# Substitutions in a nanobody against a NifB/NifX family protein

The target is a NifB/NifX family molybdenum-iron cluster-binding protein from Bacteroidota, or possibly one domain of it.

Target sequence: MKIAIAASENHVKSQVDPHFGRCDWYCFFDTDTKQIEFVENTFRHHIEKAGCEAVDFMSGTGINIAIAGRFGSKVVEAFRANKIQMIVPEKAKTIEEIINQIK

Starting nanobody, numbered sequentially along the chain: QVQLQESGGGLVQPGGSLRLSCTASESISSFYIIGWYRQISGKERELVARIYGGNGRIDYSDSVKGRFTITRDNTKNTVYLQMNSLKRGDTAVYYCNAGYIHSKRPEEIWGQGTQVTVSS

All structures and binding outcomes described here were predicted by computation, and none was measured.

## Y32E and G54D

The binder's Y32, in CDR1, rested against target F57 and G60, while G54, in CDR2, shared a backbone hydrogen bond with G60. Changing both to acidic residues brought a large predicted loss, and the variant could not be placed reliably. Charge may suit this largely nonpolar surface poorly, though neither substitution was isolated.

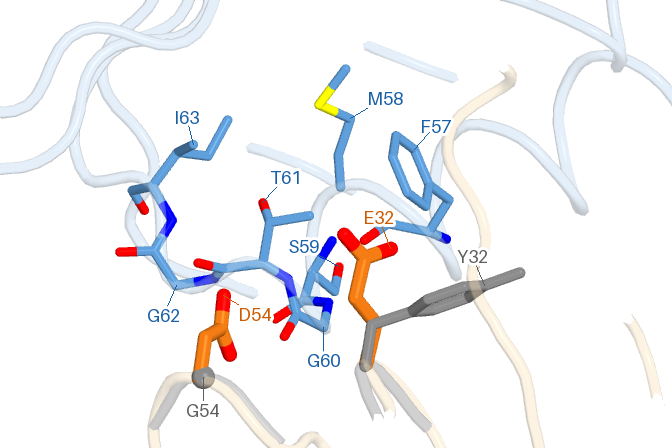
Y32E and G54D, overlaid on the parent's pose near target F57 and G60, with old side chains gray, new ones orange and target residues blue. These views use one predicted model apiece and draw its polar contacts as dashes; some don't hold up in repeat predictions, and the text doesn't count them.

## I101V

In CDR3, I101 lay against target V39 and F57. Shortening it to valine left the prediction essentially unchanged. Both contacts survived, suggesting that either branched hydrophobic residue can cover this patch. The parent sequence, the best design so far, kept isoleucine.

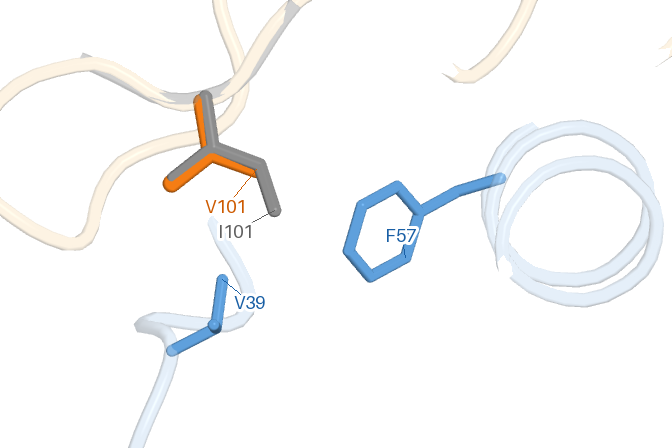
I101V beside target V39 and F57.

## K104I

K104, also in CDR3, formed a backbone hydrogen bond with target E40. The isoleucine variant ranked worse and was dropped. It kept that bond and reached target W25, but the binder's P106 lost contact with T42. Branching close to the backbone may have shifted the loop.

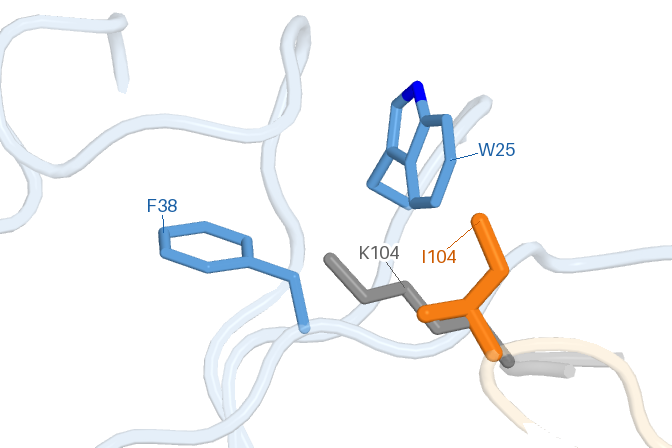
K104I near target W25 and F38.

## R57K

The binder's R57, in CDR2, hydrogen-bonded to target N82. Lysine ranked about level and was not adopted. It made the same bond, so either long donor side chain appears adequate.

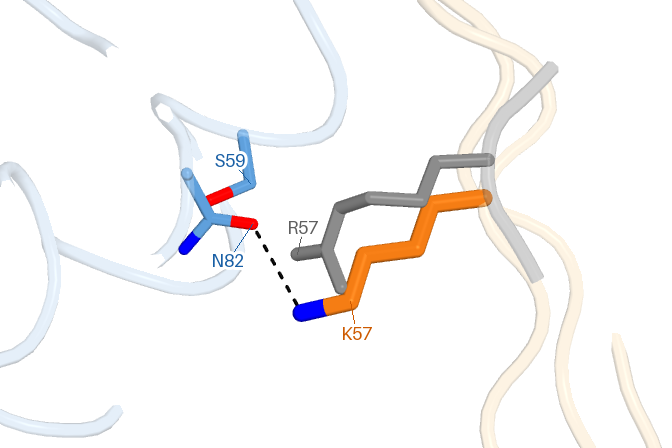
R57K near target S59 and N82.

## Y52F

Y52 of CDR2 sat against target D56, S59 and G60. With phenylalanine the modelled interaction got stronger, and Y52F entered the parent sequence. The ring kept the same neighbors. Tyrosine's hydroxyl had shown no hydrogen bond to the target, so removing it may have avoided the cost of burying an unpaired polar group.

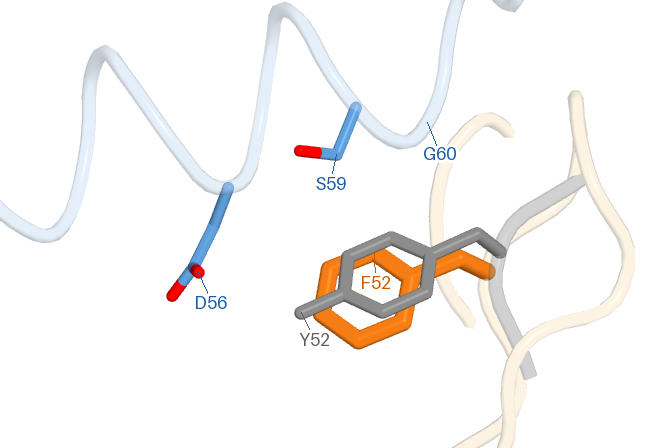
Y52F against target D56, S59 and G60.

## Y32E and G53A

This trial replaced Y32, which covered target F57 and G60, together with CDR2's G53, which only grazed G60. The calculation strongly disfavored the pair and found no dependable binding arrangement. Y32E had now appeared in both heavy losses, casting suspicion on it without proving it responsible.

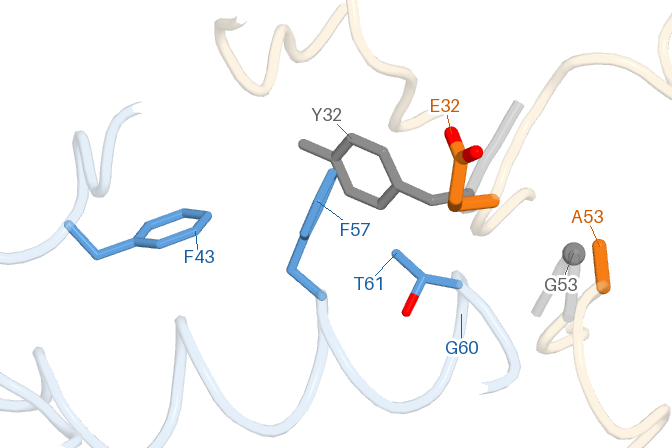
Y32E and G53A near target F43, F57, G60 and T61.

## N55H and P106G

N55 in CDR2 lightly brushed target S59 and N82, while P106 in CDR3 nestled against V39, F43 and F57. The double variant came out far behind in the prediction, with its placement uncertain. Glycine removes both proline's nonpolar ring and its backbone restraint, a plausible cause, although N55H may have contributed.

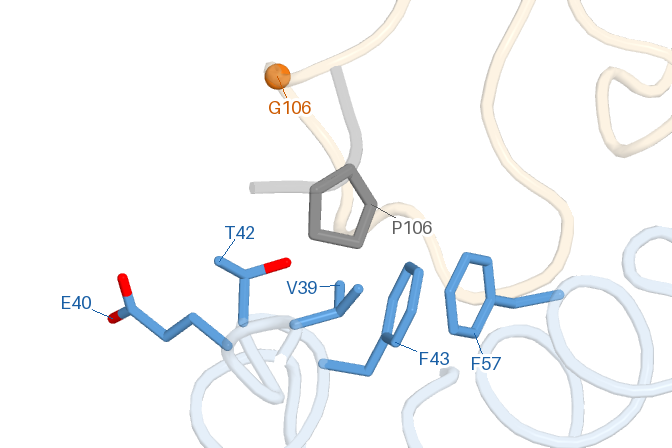
P106G, overlaid on the parent's pose, among target V39, T42, F43 and F57.

## R105Y

R105 of CDR3 lay along target E40 and T42 and formed a salt bridge with E40. Tyrosine weakened the modelled interaction and was discarded. It made only glancing contact with V39, E40 and T42. A neutral ring cannot replace the charge pairing, which probably explains the decline.

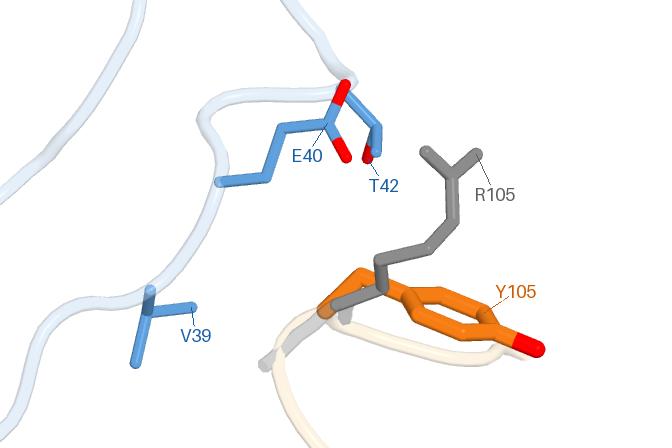
R105Y near target V39, E40 and T42.

## K104R

In the current parent, K104 touched target W25 as well as bonding to the E40 backbone. Arginine produced no clear predicted change, so lysine stayed. Both interactions persisted, as expected of a similarly long, positive side chain.

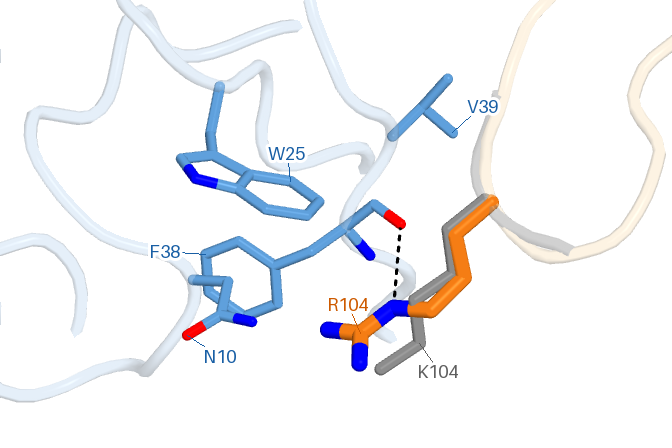
K104R near target W25, F38 and V39.

## G99R

G99 in CDR3 had no consistent contact with the target. Arginine gave a predicted gain and was carried forward. It only skimmed target D56, but the binder's I33 now also met that residue. Extra positive charge near the aspartate, or a subtle repositioning of the loops, may have helped; no new salt bridge appeared.

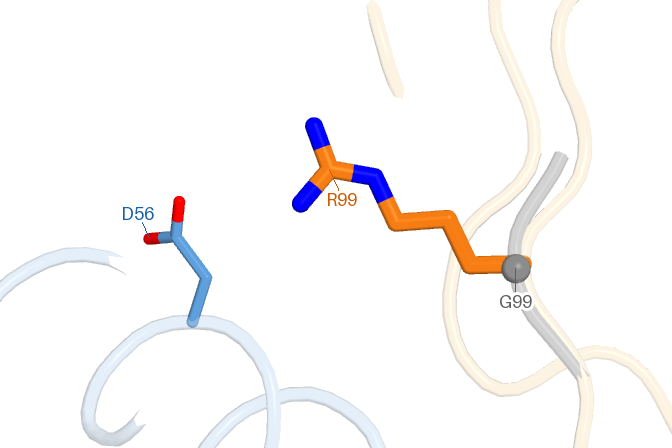
G99R near target D56.

## K104R alongside R99

K104, still touching target W25 and bonded to E40, was changed to arginine in the updated parent. Again the ranking hardly moved, and the substitution was not kept. The backbone bond remained while the W25 contact disappeared, suggesting that the latter contributed little.

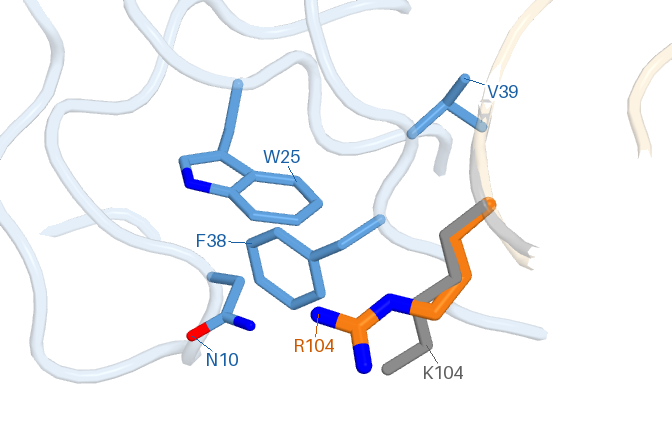
K104R with target N10, W25, F38 and V39.

## Y32R

The Y32 ring, lying over target F57 and G60, was exchanged for arginine. This variant ranked far worse and had no reliable position on the target. As a lone substitution, it showed that position 32 mattered in its own right. With the glutamate variants, it suggests that neither charge can stand in for an aromatic ring here.

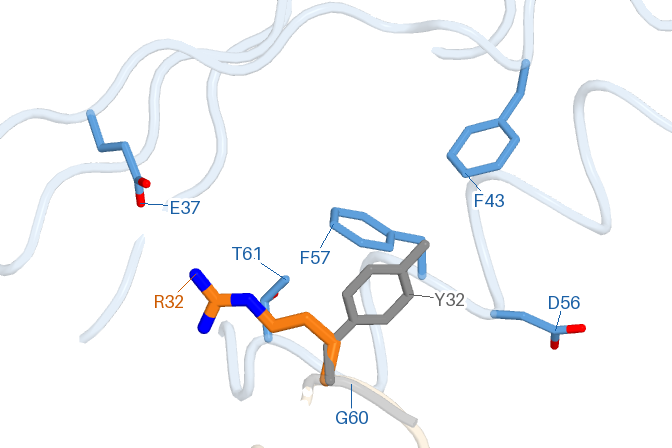
Y32R near target F43, D56, F57 and G60.

## I101V and K104R

I101 met target V39 and F57, and K104 met W25 and the E40 backbone. Making both conservative substitutions together was neutral in the prediction, and the parent stood. Each position kept its contacts, consistent with the tolerance seen separately.

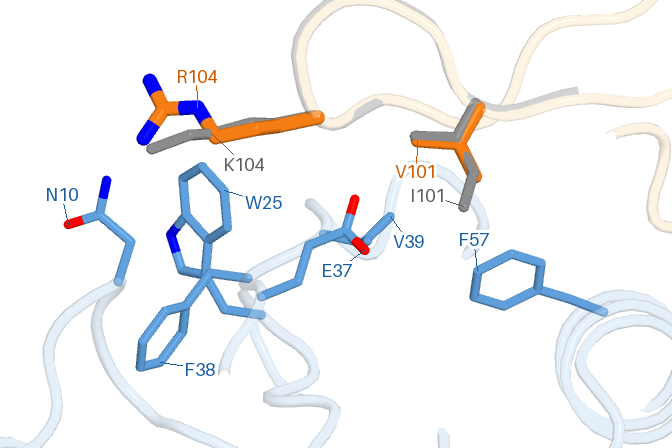
I101V and K104R near target W25, V39 and F57.

## I33F

I33 in CDR1 had leaned against target D56 since G99R was introduced. Phenylalanine caused a large predicted loss and no longer made lasting contact with the target. That missing contact alone seems insufficient, because earlier parents lacked it too. The bulky ring may have disturbed the neighboring binder loops.

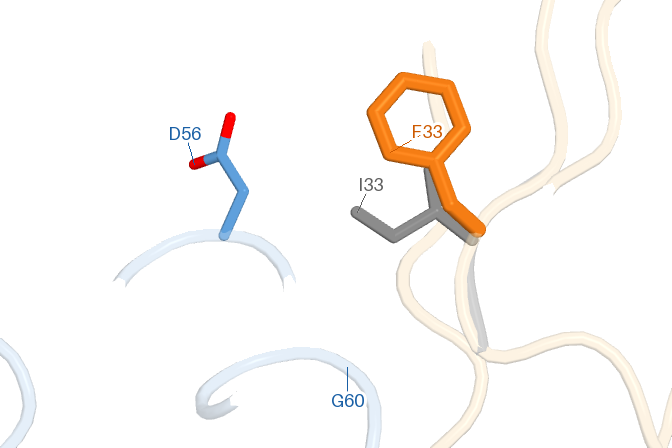
I33F near target D56 and G60.

## N55L and K104G

N55 was in faint contact with target S59, and K104 engaged W25 and the E40 backbone. The leucine and glycine variant finished about even in the calculation and was not retained. L55 lost touch with the target, G104 kept only the backbone bond, and the binder's G54 lost its bond to G60. These interactions seem dispensable, unless the two substitutions offset each other.

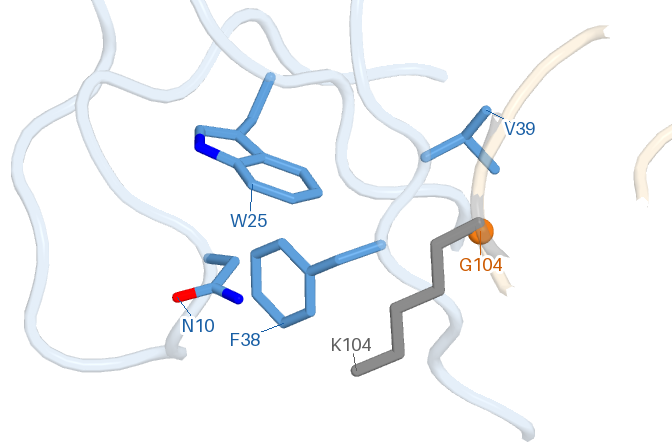
K104G near target W25, F38 and V39.

## Y32P and R50Y

Y32 covered target F57 and G60, while R50 in CDR2 formed a salt bridge with D56. With both replaced, the modelled interaction got much weaker.

P32 still touched F57 and G60 and added T61, and Y50 hydrogen-bonded to D56. Elsewhere, binder N55 bonded to N82 and R99 reached F57, while R105 lost T42. The added contacts probably could not compensate for losing an aromatic ring and a charge pair, though the blame cannot be divided.

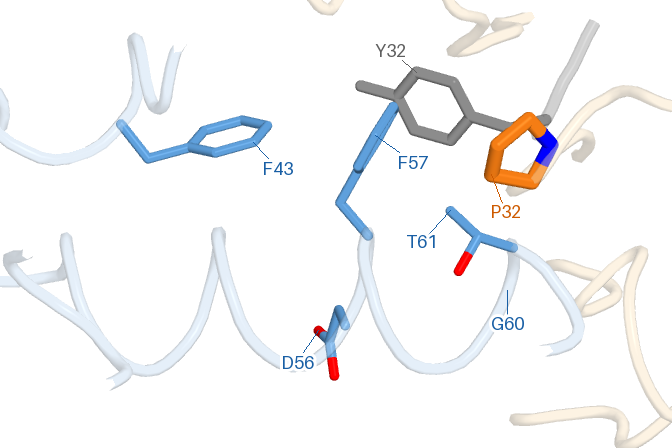
Y32P near target F57, G60 and T61.

## G53I and K104R

G53 made marginal contact with target G60, and K104 touched W25 while bonding to the E40 backbone. The calculation favored this combination, and both substitutions joined the parent sequence.

I53 still only grazed G60, and R104 kept lysine's contacts, but the binder's N55 gained a hydrogen bond to the S59 backbone. Since K104R alone had been neutral in the same parent, G53I is the likelier contributor, perhaps by steadying CDR2. It was never tested alone, so the two may have acted together.

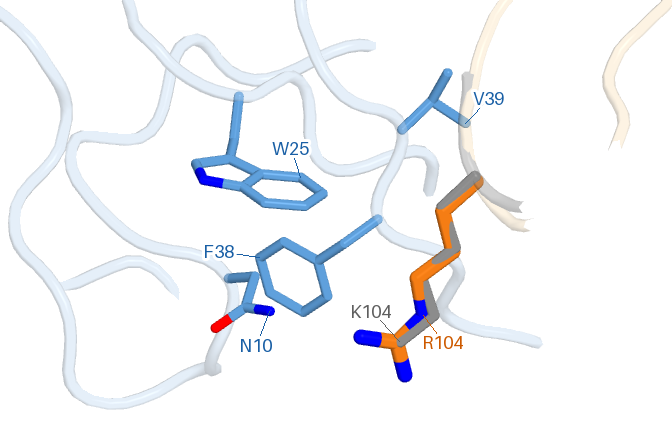
K104R beside target W25, F38 and V39.

## R104S

R104 rested on target W25 and maintained the backbone bond with E40. Serine ranked much the same, so arginine remained. S104 kept the E40 bond and traded the W25 contact for a hydrogen bond to the F38 backbone. This position appears to work chiefly through its main chain, with isoleucine the only residue tried that was disfavored.

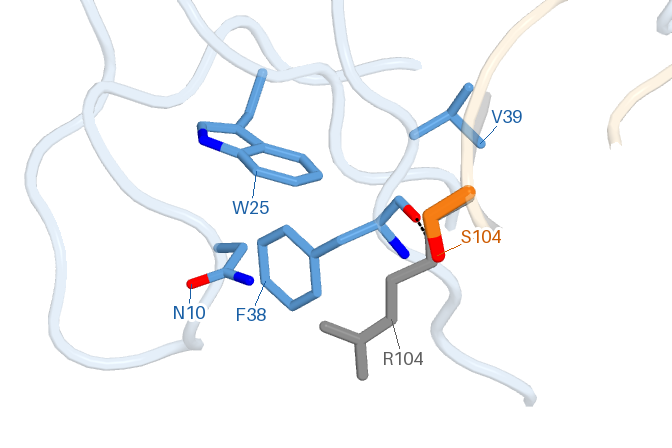
R104S near target W25 and F38.

## P106E

P106 was surrounded by target V39, T42, F43 and F57. Glutamate came out far behind in the prediction and retained only F43. The binder's R104 lost W25 and R105 no longer lay against E40, although R57 gained a salt bridge with D56. A flexible, charged residue in this mostly hydrophobic site probably unsettled CDR3, in line with the loss seen for the variant containing P106G.

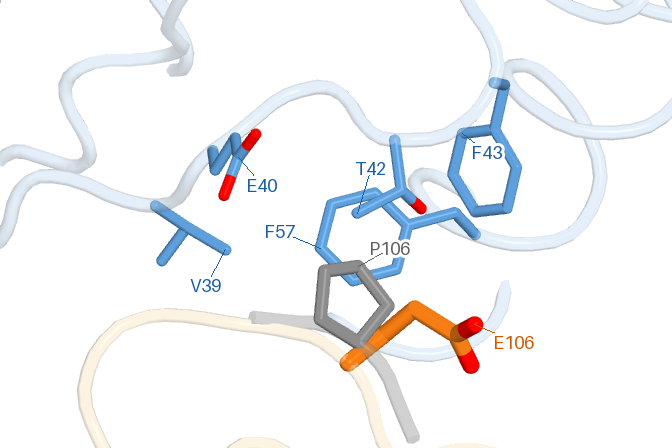
P106E among target V39, T42, F43 and F57.

## The resulting design

The best design carried Y52F, G53I, G99R and K104R. It ranked far better than the starting nanobody, and its interface was predicted with confidence.

Final sequence: QVQLQESGGGLVQPGGSLRLSCTASESISSFYIIGWYRQISGKERELVARIFIGNGRIDYSDSVKGRFTITRDNTKNTVYLQMNSLKRGDTAVYYCNARYIHSRRPEEIWGQGTQVTVSS

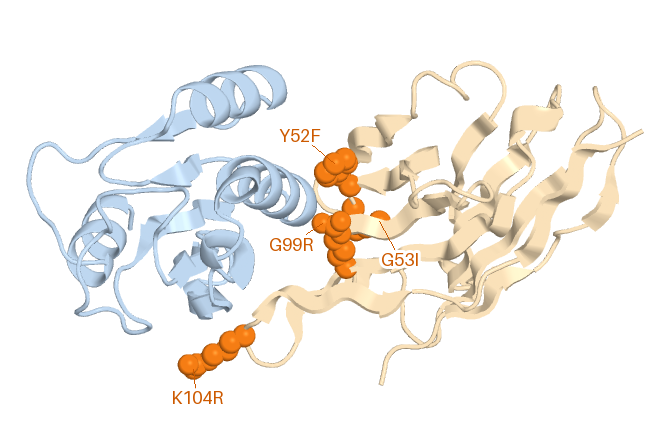
The whole final complex, with the target pale blue, the binder pale orange and side chains that differ from the start as orange spheres.

## What this target wants from a binder

The predictions favor nonpolar coverage of target V39, F43, F57 and G60. On the binder, that means tyrosine at 32, proline at 106, isoleucine or valine at 101, and phenylalanine rather than tyrosine at 52.

They also favor positive charge facing the target's acidic residues: R105 paired with E40, and R99 near D56. R50 forms the salt bridge to D56 and seems worth keeping, though it was never changed alone. Isoleucine at 53 was favored in combination with R104.

There is more freedom at binder position 57, where arginine or lysine reached target N82, and at 104, where lysine, arginine, serine and glycine all preserved the backbone bond to E40. The calculations argue against charge at 32 or 106, a bulky ring at 33, isoleucine at 104, and giving up the salt bridge at 105.